The site on this phosphopantetheine-binding protein, from an unclassified Crossiella, mixes nonpolar side chains with acidic residues and exposed backbone along short helices and loops. A binder must cover the nonpolar surface while supplying partners for the polar groups that it takes away from water. All structures and outcomes described here are model-based predictions, and none has been tested experimentally.

The target sequence, possibly one domain of the protein, is: MEMVWDARFEALLRDALDGLPEDAPLTGQAELAALGLSSIRAMALLVALEREFDVEFDVEELDADMFTSPDSLWHALSGLMSTASH

The starting nanobody is: QVQLQESGGGLEQAGDSLRLSCAASGLTLSRHDMGWFRQAPGKEREFVAYIRNRDGSTYYTNSVKGRFTISRDNAKNTVYLQMNSLKPEDTAVYYCARFLISGSPENESYWIYWGQGTQVTVSS

Co-folded model of the target and the binder:
Amino acid sequence: MEMVWDARFEALLRDALDGLPEDAPLTGQAELAALGLSSIRAMALLVALEREFDVEFDVEELDADMFTSPDSLWHALSGLMSTASH
Amino acid sequence: QVQLQESGGGLEQAGDSLRLSCAASGLTLSRHDMGWFRQAPGKEREFVAYIRNRDGSTYYTNSVKGRFTISRDNAKNTVYLQMNSLKPEDTAVYYCARFLISGSPENESYWIYWGQGTQVTVSS
């Protein structure tokens, strides 16, 4: 099932990737490592997401599954946005 | 601030054993996939060993399989590399790191929080 994410999320995620043409679609199950995501780029992406969505990622909650695909990363971010509203 | 610090390196004779330690602050090692790389003079950093958080399973590069053992002590927040039957080819600076991006563990760009390294020198 493909999640629908915020356009701001997609723009920031595309900036962290290296193997995706600018006009190619980004699918929910795309393998981010295969699209050039590295640990350095992933951490920069998290900083940008924290700023844009006013959330804070916990280093202990960062796991390999979170960075697998756009859907998995969006799911993690969405969970933080929901918790922050409480 | 996550910091990893390797220790236990030294000068050994071929056939000797040595145990390296990786201590962490700011990170609970038992919650994450951890591993060791090494870098010999004039060479690229190469994967040595990795231990998976979920099930404690281990994986080794072929040149060390059967001789090296990665393990962890959760109470001490420490990961170990037990190196037996040392060879001159094992001479390198040894680094520990956290595996962050799901991909080939041999690719160092998927790892984070690299320590300063500890030198292991094996003479013949």

Numbering is sequential along each chain, not by an antibody scheme. Each variant is built on and compared with the template, the best design up to that point, and all substitutions are in the binder.

L100->G removes a CDR3 side chain that rests against target S39, L62 and F67. The binder with this substitution is predicted to be a far weaker hit than the template. It cannot be placed reliably on the target, probably because glycine leaves nonpolar surface uncovered and loosens the loop.

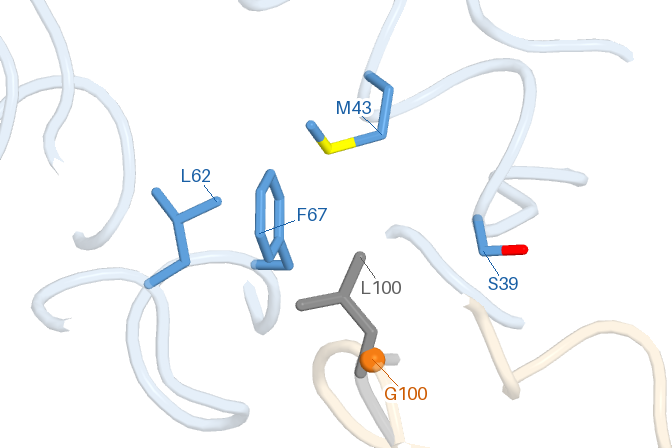
L100->G is overlaid on the template pose near target S39, M43, L62 and F67, with the old side chain gray, the new one orange and target residues blue. The close-ups each come from a single predicted structure, whose polar contacts are dashed; the text goes by what most predictions agree on, which may be fewer bonds.

Y110->E replaces a CDR3 ring that lies against target A33. If it is introduced, binding is expected to weaken sharply. No dependable binding mode emerges, and a carboxylate is plausibly a poor replacement for a ring beside a methyl group.

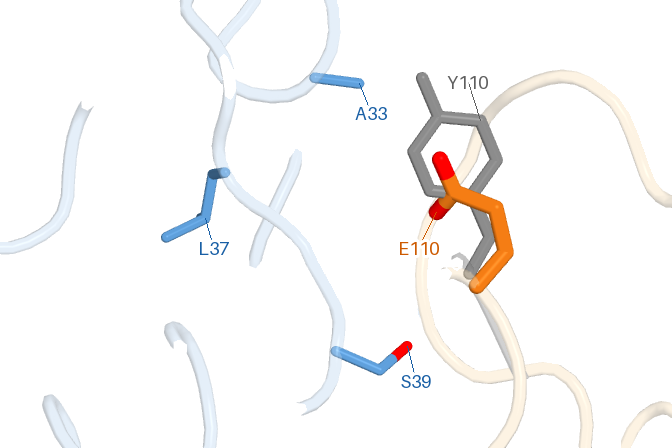
Y110->E is shown with target A33, L37 and S39.

H32->Y + F99->K changes a CDR1 histidine that touches and hydrogen-bonds to target E60, and a CDR3 phenylalanine with no steady target contact. Relative to the template, the pair is predicted to bind far worse. The pose is uncertain, and either a disturbed E60 contact or the loss of a ring supporting CDR3 could be responsible.

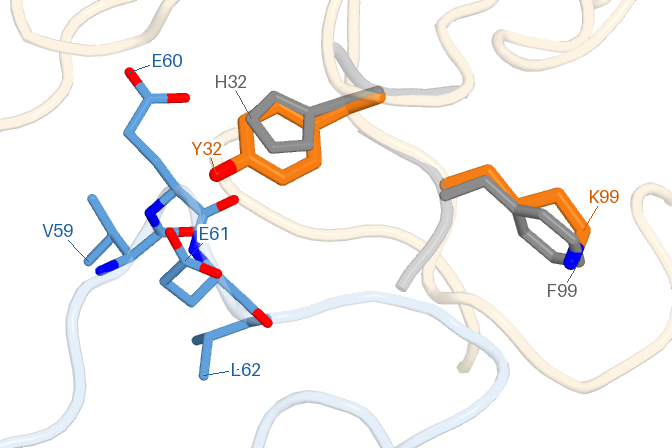
H32->Y + F99->K is overlaid on the template pose near target V59, E60, E61 and L62.

Y110->N puts a neutral amide in place of the ring that meets target A33. Modelling suggests much poorer binding. The complex is again poorly defined, so glutamate's charge is unlikely to be the whole explanation at this position.

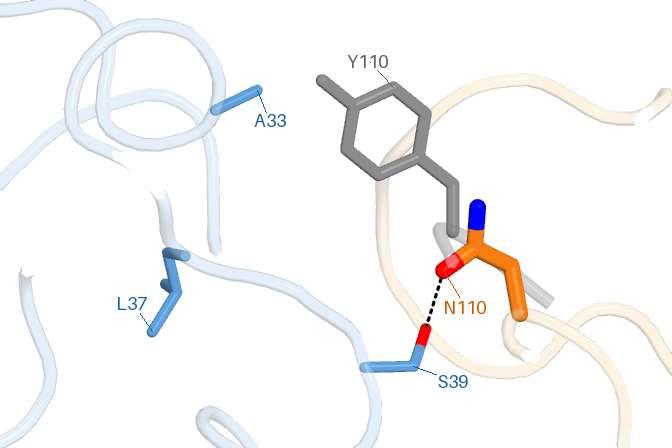
Y110->N is shown with target A33, L37 and S39.

S109->D alters a CDR3 residue whose backbone hydrogen-bonds to target S39. It gives a predicted affinity that is roughly conserved, and the template stays unchanged. The hydrogen bonds persist, presumably because they do not involve the binder's side chain.

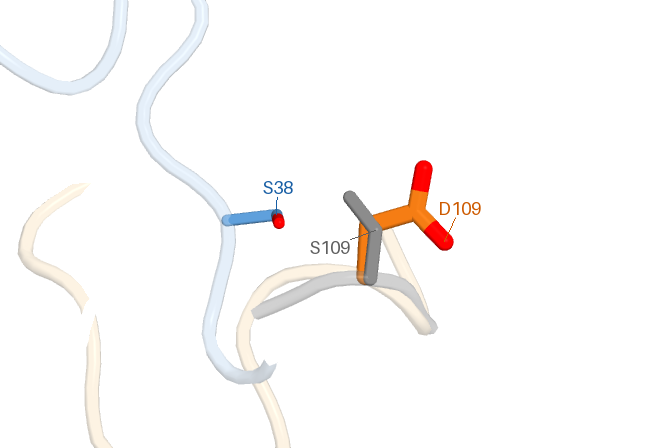
S109->D is shown with target S38.

S102->P removes a CDR3 hydroxyl that hydrogen-bonds to the backbone of target A64. This variant is a stronger predicted hit and becomes the template. Proline gives up the hydrogen bond but nestles against target A64, F67 and T68. Its ring likely suits this largely nonpolar patch and may also steady the loop.

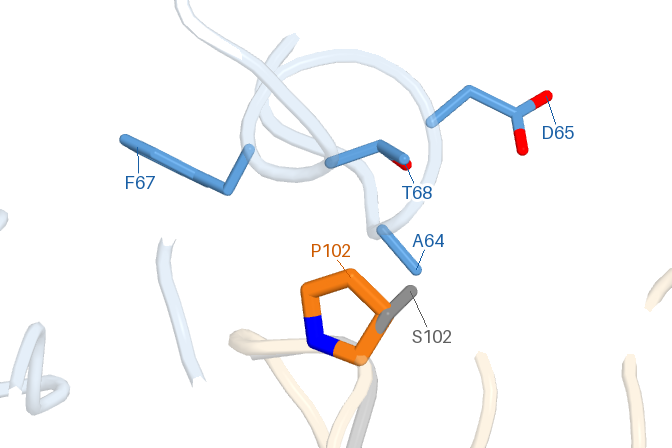
S102->P is shown with target A64, D65, F67 and T68.

S109->E places a longer acid on the backbone that pairs with target S39. With it, binding is expected to stay about the same, and serine is retained. As with aspartate, the backbone bonds survive and the side chain finds no new partner.

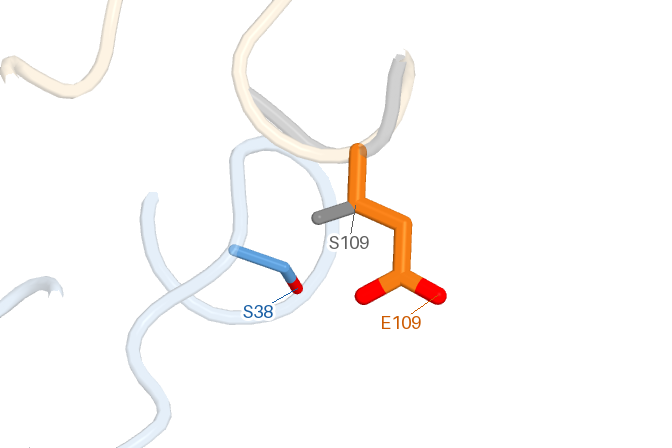
S109->E is shown with target S38.

Y110->P exchanges the tyrosine on target A33 for a small, constrained ring. Relative to the template, it is predicted to bind far worse. No reliable pose is found. Besides removing the aromatic surface, proline may distort the stretch between binder S109 and W111, both of which bond to target S39 through their backbones.

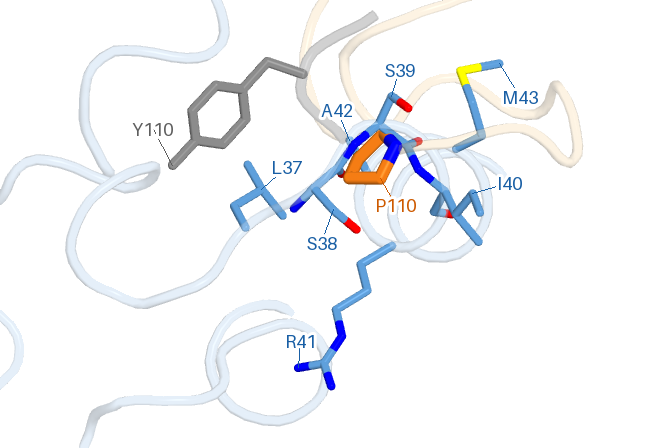
Y110->P is overlaid on the template pose near target L37, S38, S39, I40, R41, A42 and M43.

L27->A + R98->K shortens a CDR1 leucine that grazes target V59 and E60, and replaces a CDR3 arginine that lies against target L62 and hydrogen-bonds to the V59 and L62 backbones. Modelling suggests much poorer binding. Of these contacts, A27 keeps a slight touch on E60 and K98 the L62 backbone bond. Binder H32 and Y110 gain hydrogen bonds to target L62 and S39 respectively, but binder T28 loses its bonds to target E60 and R31 no longer rests against it. CDR1 appears to shift, though neither substitution can be singled out.

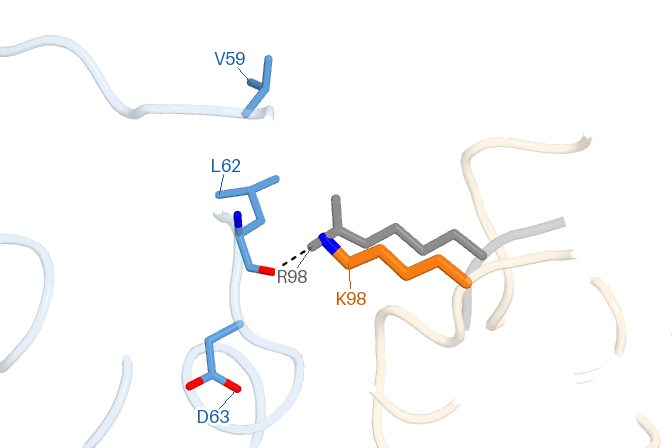
R98->K is shown with target V59, L62 and D63.

H32->S + R98->S shortens the binder's partners for target E60 and for the V59 and L62 backbones. Together they give a predicted affinity that is severely compromised. Neither serine holds a steady contact, and binder T28 and R31 again lose interactions with E60. New contacts from binder F99 to target L62 and A64, and from binder I112 to target S39, evidently do not compensate. Serine is probably too short to sustain this polar network, although the two effects are not separated.

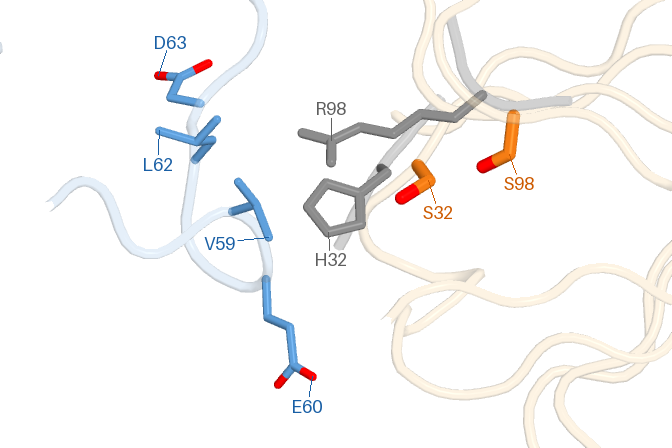
H32->S + R98->S is shown with target V59, E60, L62 and D63.

I101->A trims a CDR3 side chain seated among target A33, L37, S38, S39 and F67. The resulting binder is a far weaker predicted hit. Its placement is unreliable, which suggests that a methyl group cannot fill the space that isoleucine occupies.

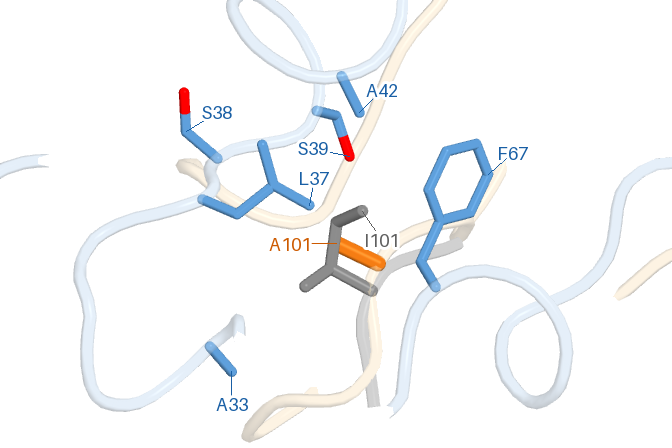
I101->A is shown with target A33, L37, S38, S39, A42 and F67.

Y110->W enlarges the aromatic group beside target A33. If it is introduced, binding is predicted to weaken greatly. The pose is once more uncertain, so aromatic character alone is insufficient. The A33 contact does not explain such selectivity, and tyrosine's particular shape or hydroxyl may help organize CDR3.

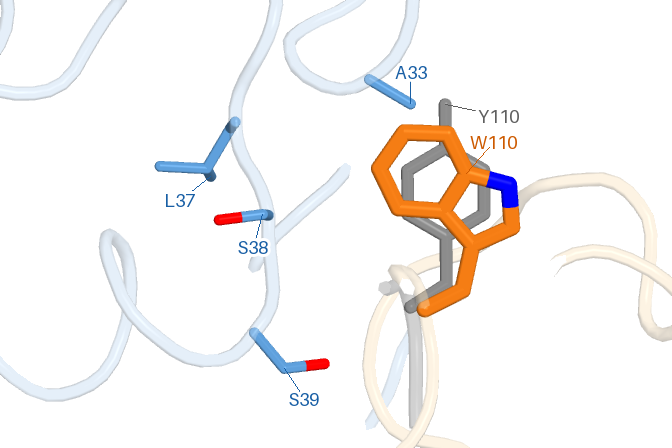
Y110->W is shown with target A33, L37, S38 and S39.

R31->K changes a CDR1 arginine that forms a salt bridge with target E61, leans on E60 and hydrogen-bonds to its backbone. The variant is predicted to bind about as well as the template and is not carried forward. Lysine keeps the salt bridge, while the E60 contacts disappear, as does the contact of binder L100 with target L62. A positive charge seems adequate beside these acids.

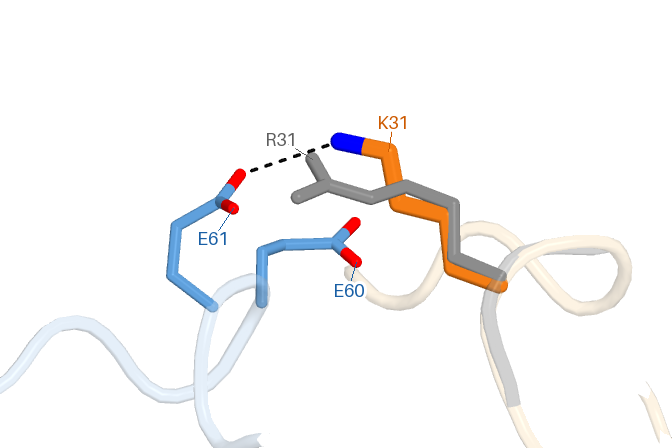
R31->K is shown with target E60 and E61.

L100->W adds bulk where leucine meets target S39, L62 and F67. Modelling suggests poorer binding. Tryptophan keeps S39 and F67 and reaches target A42, M43 and L46, but leaves L62. Binder H32 also loses its hydrogen bond to target E60, and binder R31 and R98 lose close contact with target E60 and L62 respectively. The large ring probably displaces the neighboring polar network, so with glycine also disfavored, an intermediate size appears to fit best.

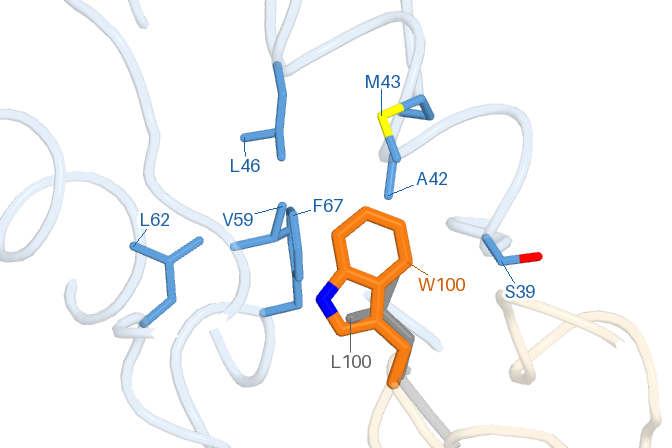
L100->W is shown with target S39, A42, M43, L46, V59, L62 and F67.

P102->V substitutes a branched side chain for the ring against target A64, F67 and T68. It gives a predicted affinity that is much reduced. Valine retains only A64, and the template's salt bridge from binder R54 to target D65 is lost, along with the contact of binder L100 with target L62. Nonpolar character is apparently not enough without proline's shape.

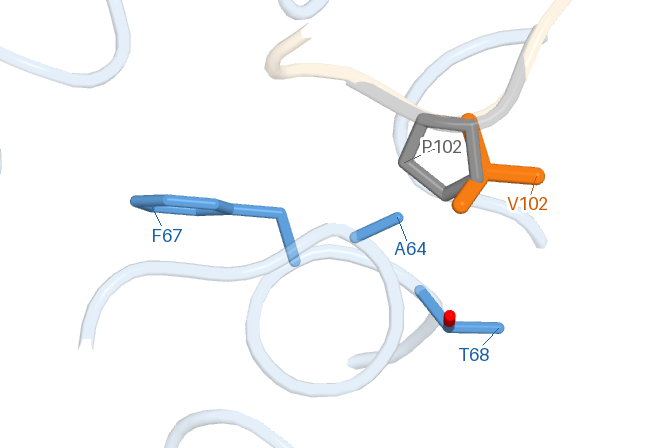
P102->V is shown with target A64, F67 and T68.

P102->G removes the same ring from target A64, F67 and T68 altogether. This binder is a weaker predicted hit than the template. Glycine only brushes target A33 and A64. Its penalty is smaller than valine's, perhaps because it forgoes the contacts without forcing a branched group into the loop.

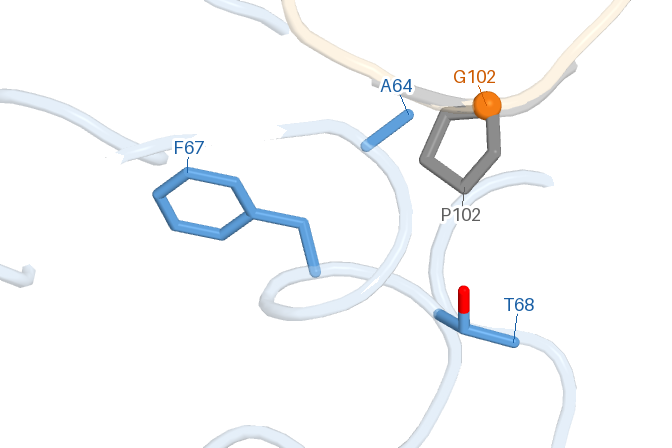
P102->G is shown with target A64, F67 and T68.

R31->K + W111->Y changes the arginine facing target E60 and E61, and a CDR3 tryptophan whose backbone bonds to target S39. With both introduced, binding is expected to stay about the same, and the template stands. Y111 keeps the backbone bond, while K31 only grazes E60 and forms no salt bridge. That bridge may therefore be dispensable, unless tyrosine offsets its loss.

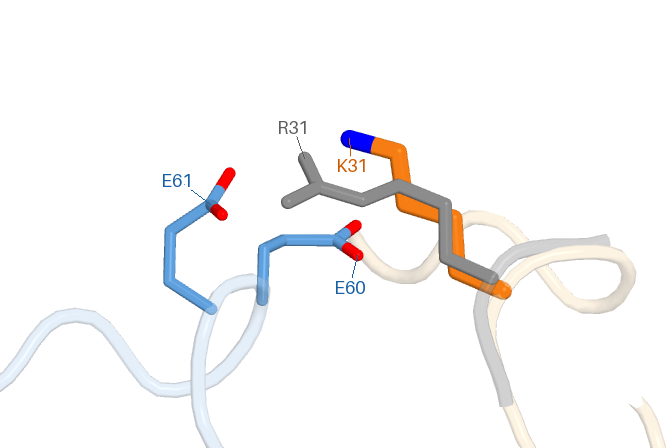
R31->K is shown with target E60 and E61.

R98->K + S109->R changes the arginine bonded to the backbones of target V59 and L62, and the serine paired with target S39. Relative to the template, the pair is predicted to bind better, and both substitutions are adopted. K98 keeps only the L62 backbone bond. R109 preserves the S39 bonds, lies along target S38 and hydrogen-bonds to the backbone of target G36, donating to a carbonyl as the acidic replacements could not. This is a plausible source of the gain, but neither substitution is tested alone. Lysine at 98 is at least tolerated here, which hints that L27->A contributed to the earlier loss.

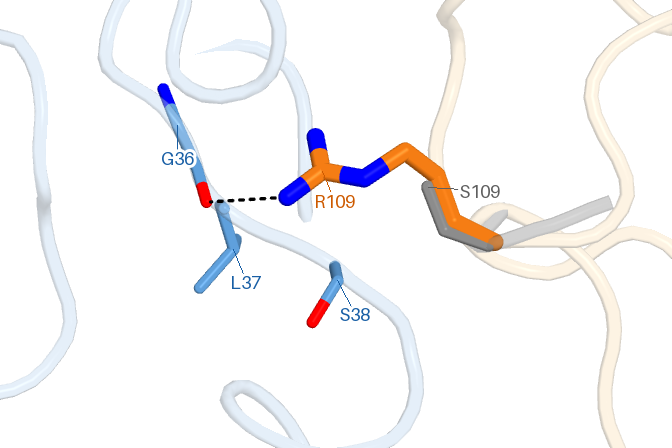
S109->R is shown with target G36, L37 and S38.

The best design overall carries R98->K + S102->P + S109->R and is predicted, with a confidently modelled interface, to bind far better than the starting nanobody.

Its sequence is: QVQLQESGGGLEQAGDSLRLSCAASGLTLSRHDMGWFRQAPGKEREFVAYIRNRDGSTYYTNSVKGRFTISRDNAKNTVYLQMNSLKPEDTAVYYCAKFLIPGSPENERYWIYWGQGTQVTVSS

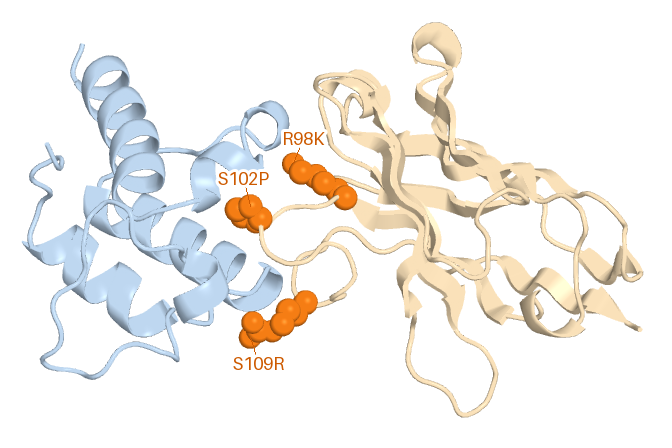
The final complex is shown with the target pale blue, the binder pale orange and the side chains that differ from the start as orange spheres.

For this target, the predictions favor a closely fitted nonpolar center in CDR3: leucine at 100 against target L62 and F67, isoleucine at 101 among target A33, L37 and F67, and proline at 102 against target A64, F67 and T68. Tyrosine is preferred at 110 over every replacement tried. Around this center they favor hydrogen-bond donors, with binder T28 and H32 facing target E60 and a long basic residue at 98 reaching the target L62 backbone. Positions 109 and 111 bond to target S39 through their backbones and accept some variation, with arginine at 109, alongside lysine at 98, adding reach to target G36. Position 31 accepts either arginine or lysine. The changes to avoid are stripping back 100 or 101, overfilling 100, replacing P102 or Y110, and shortening 32 and 98 together.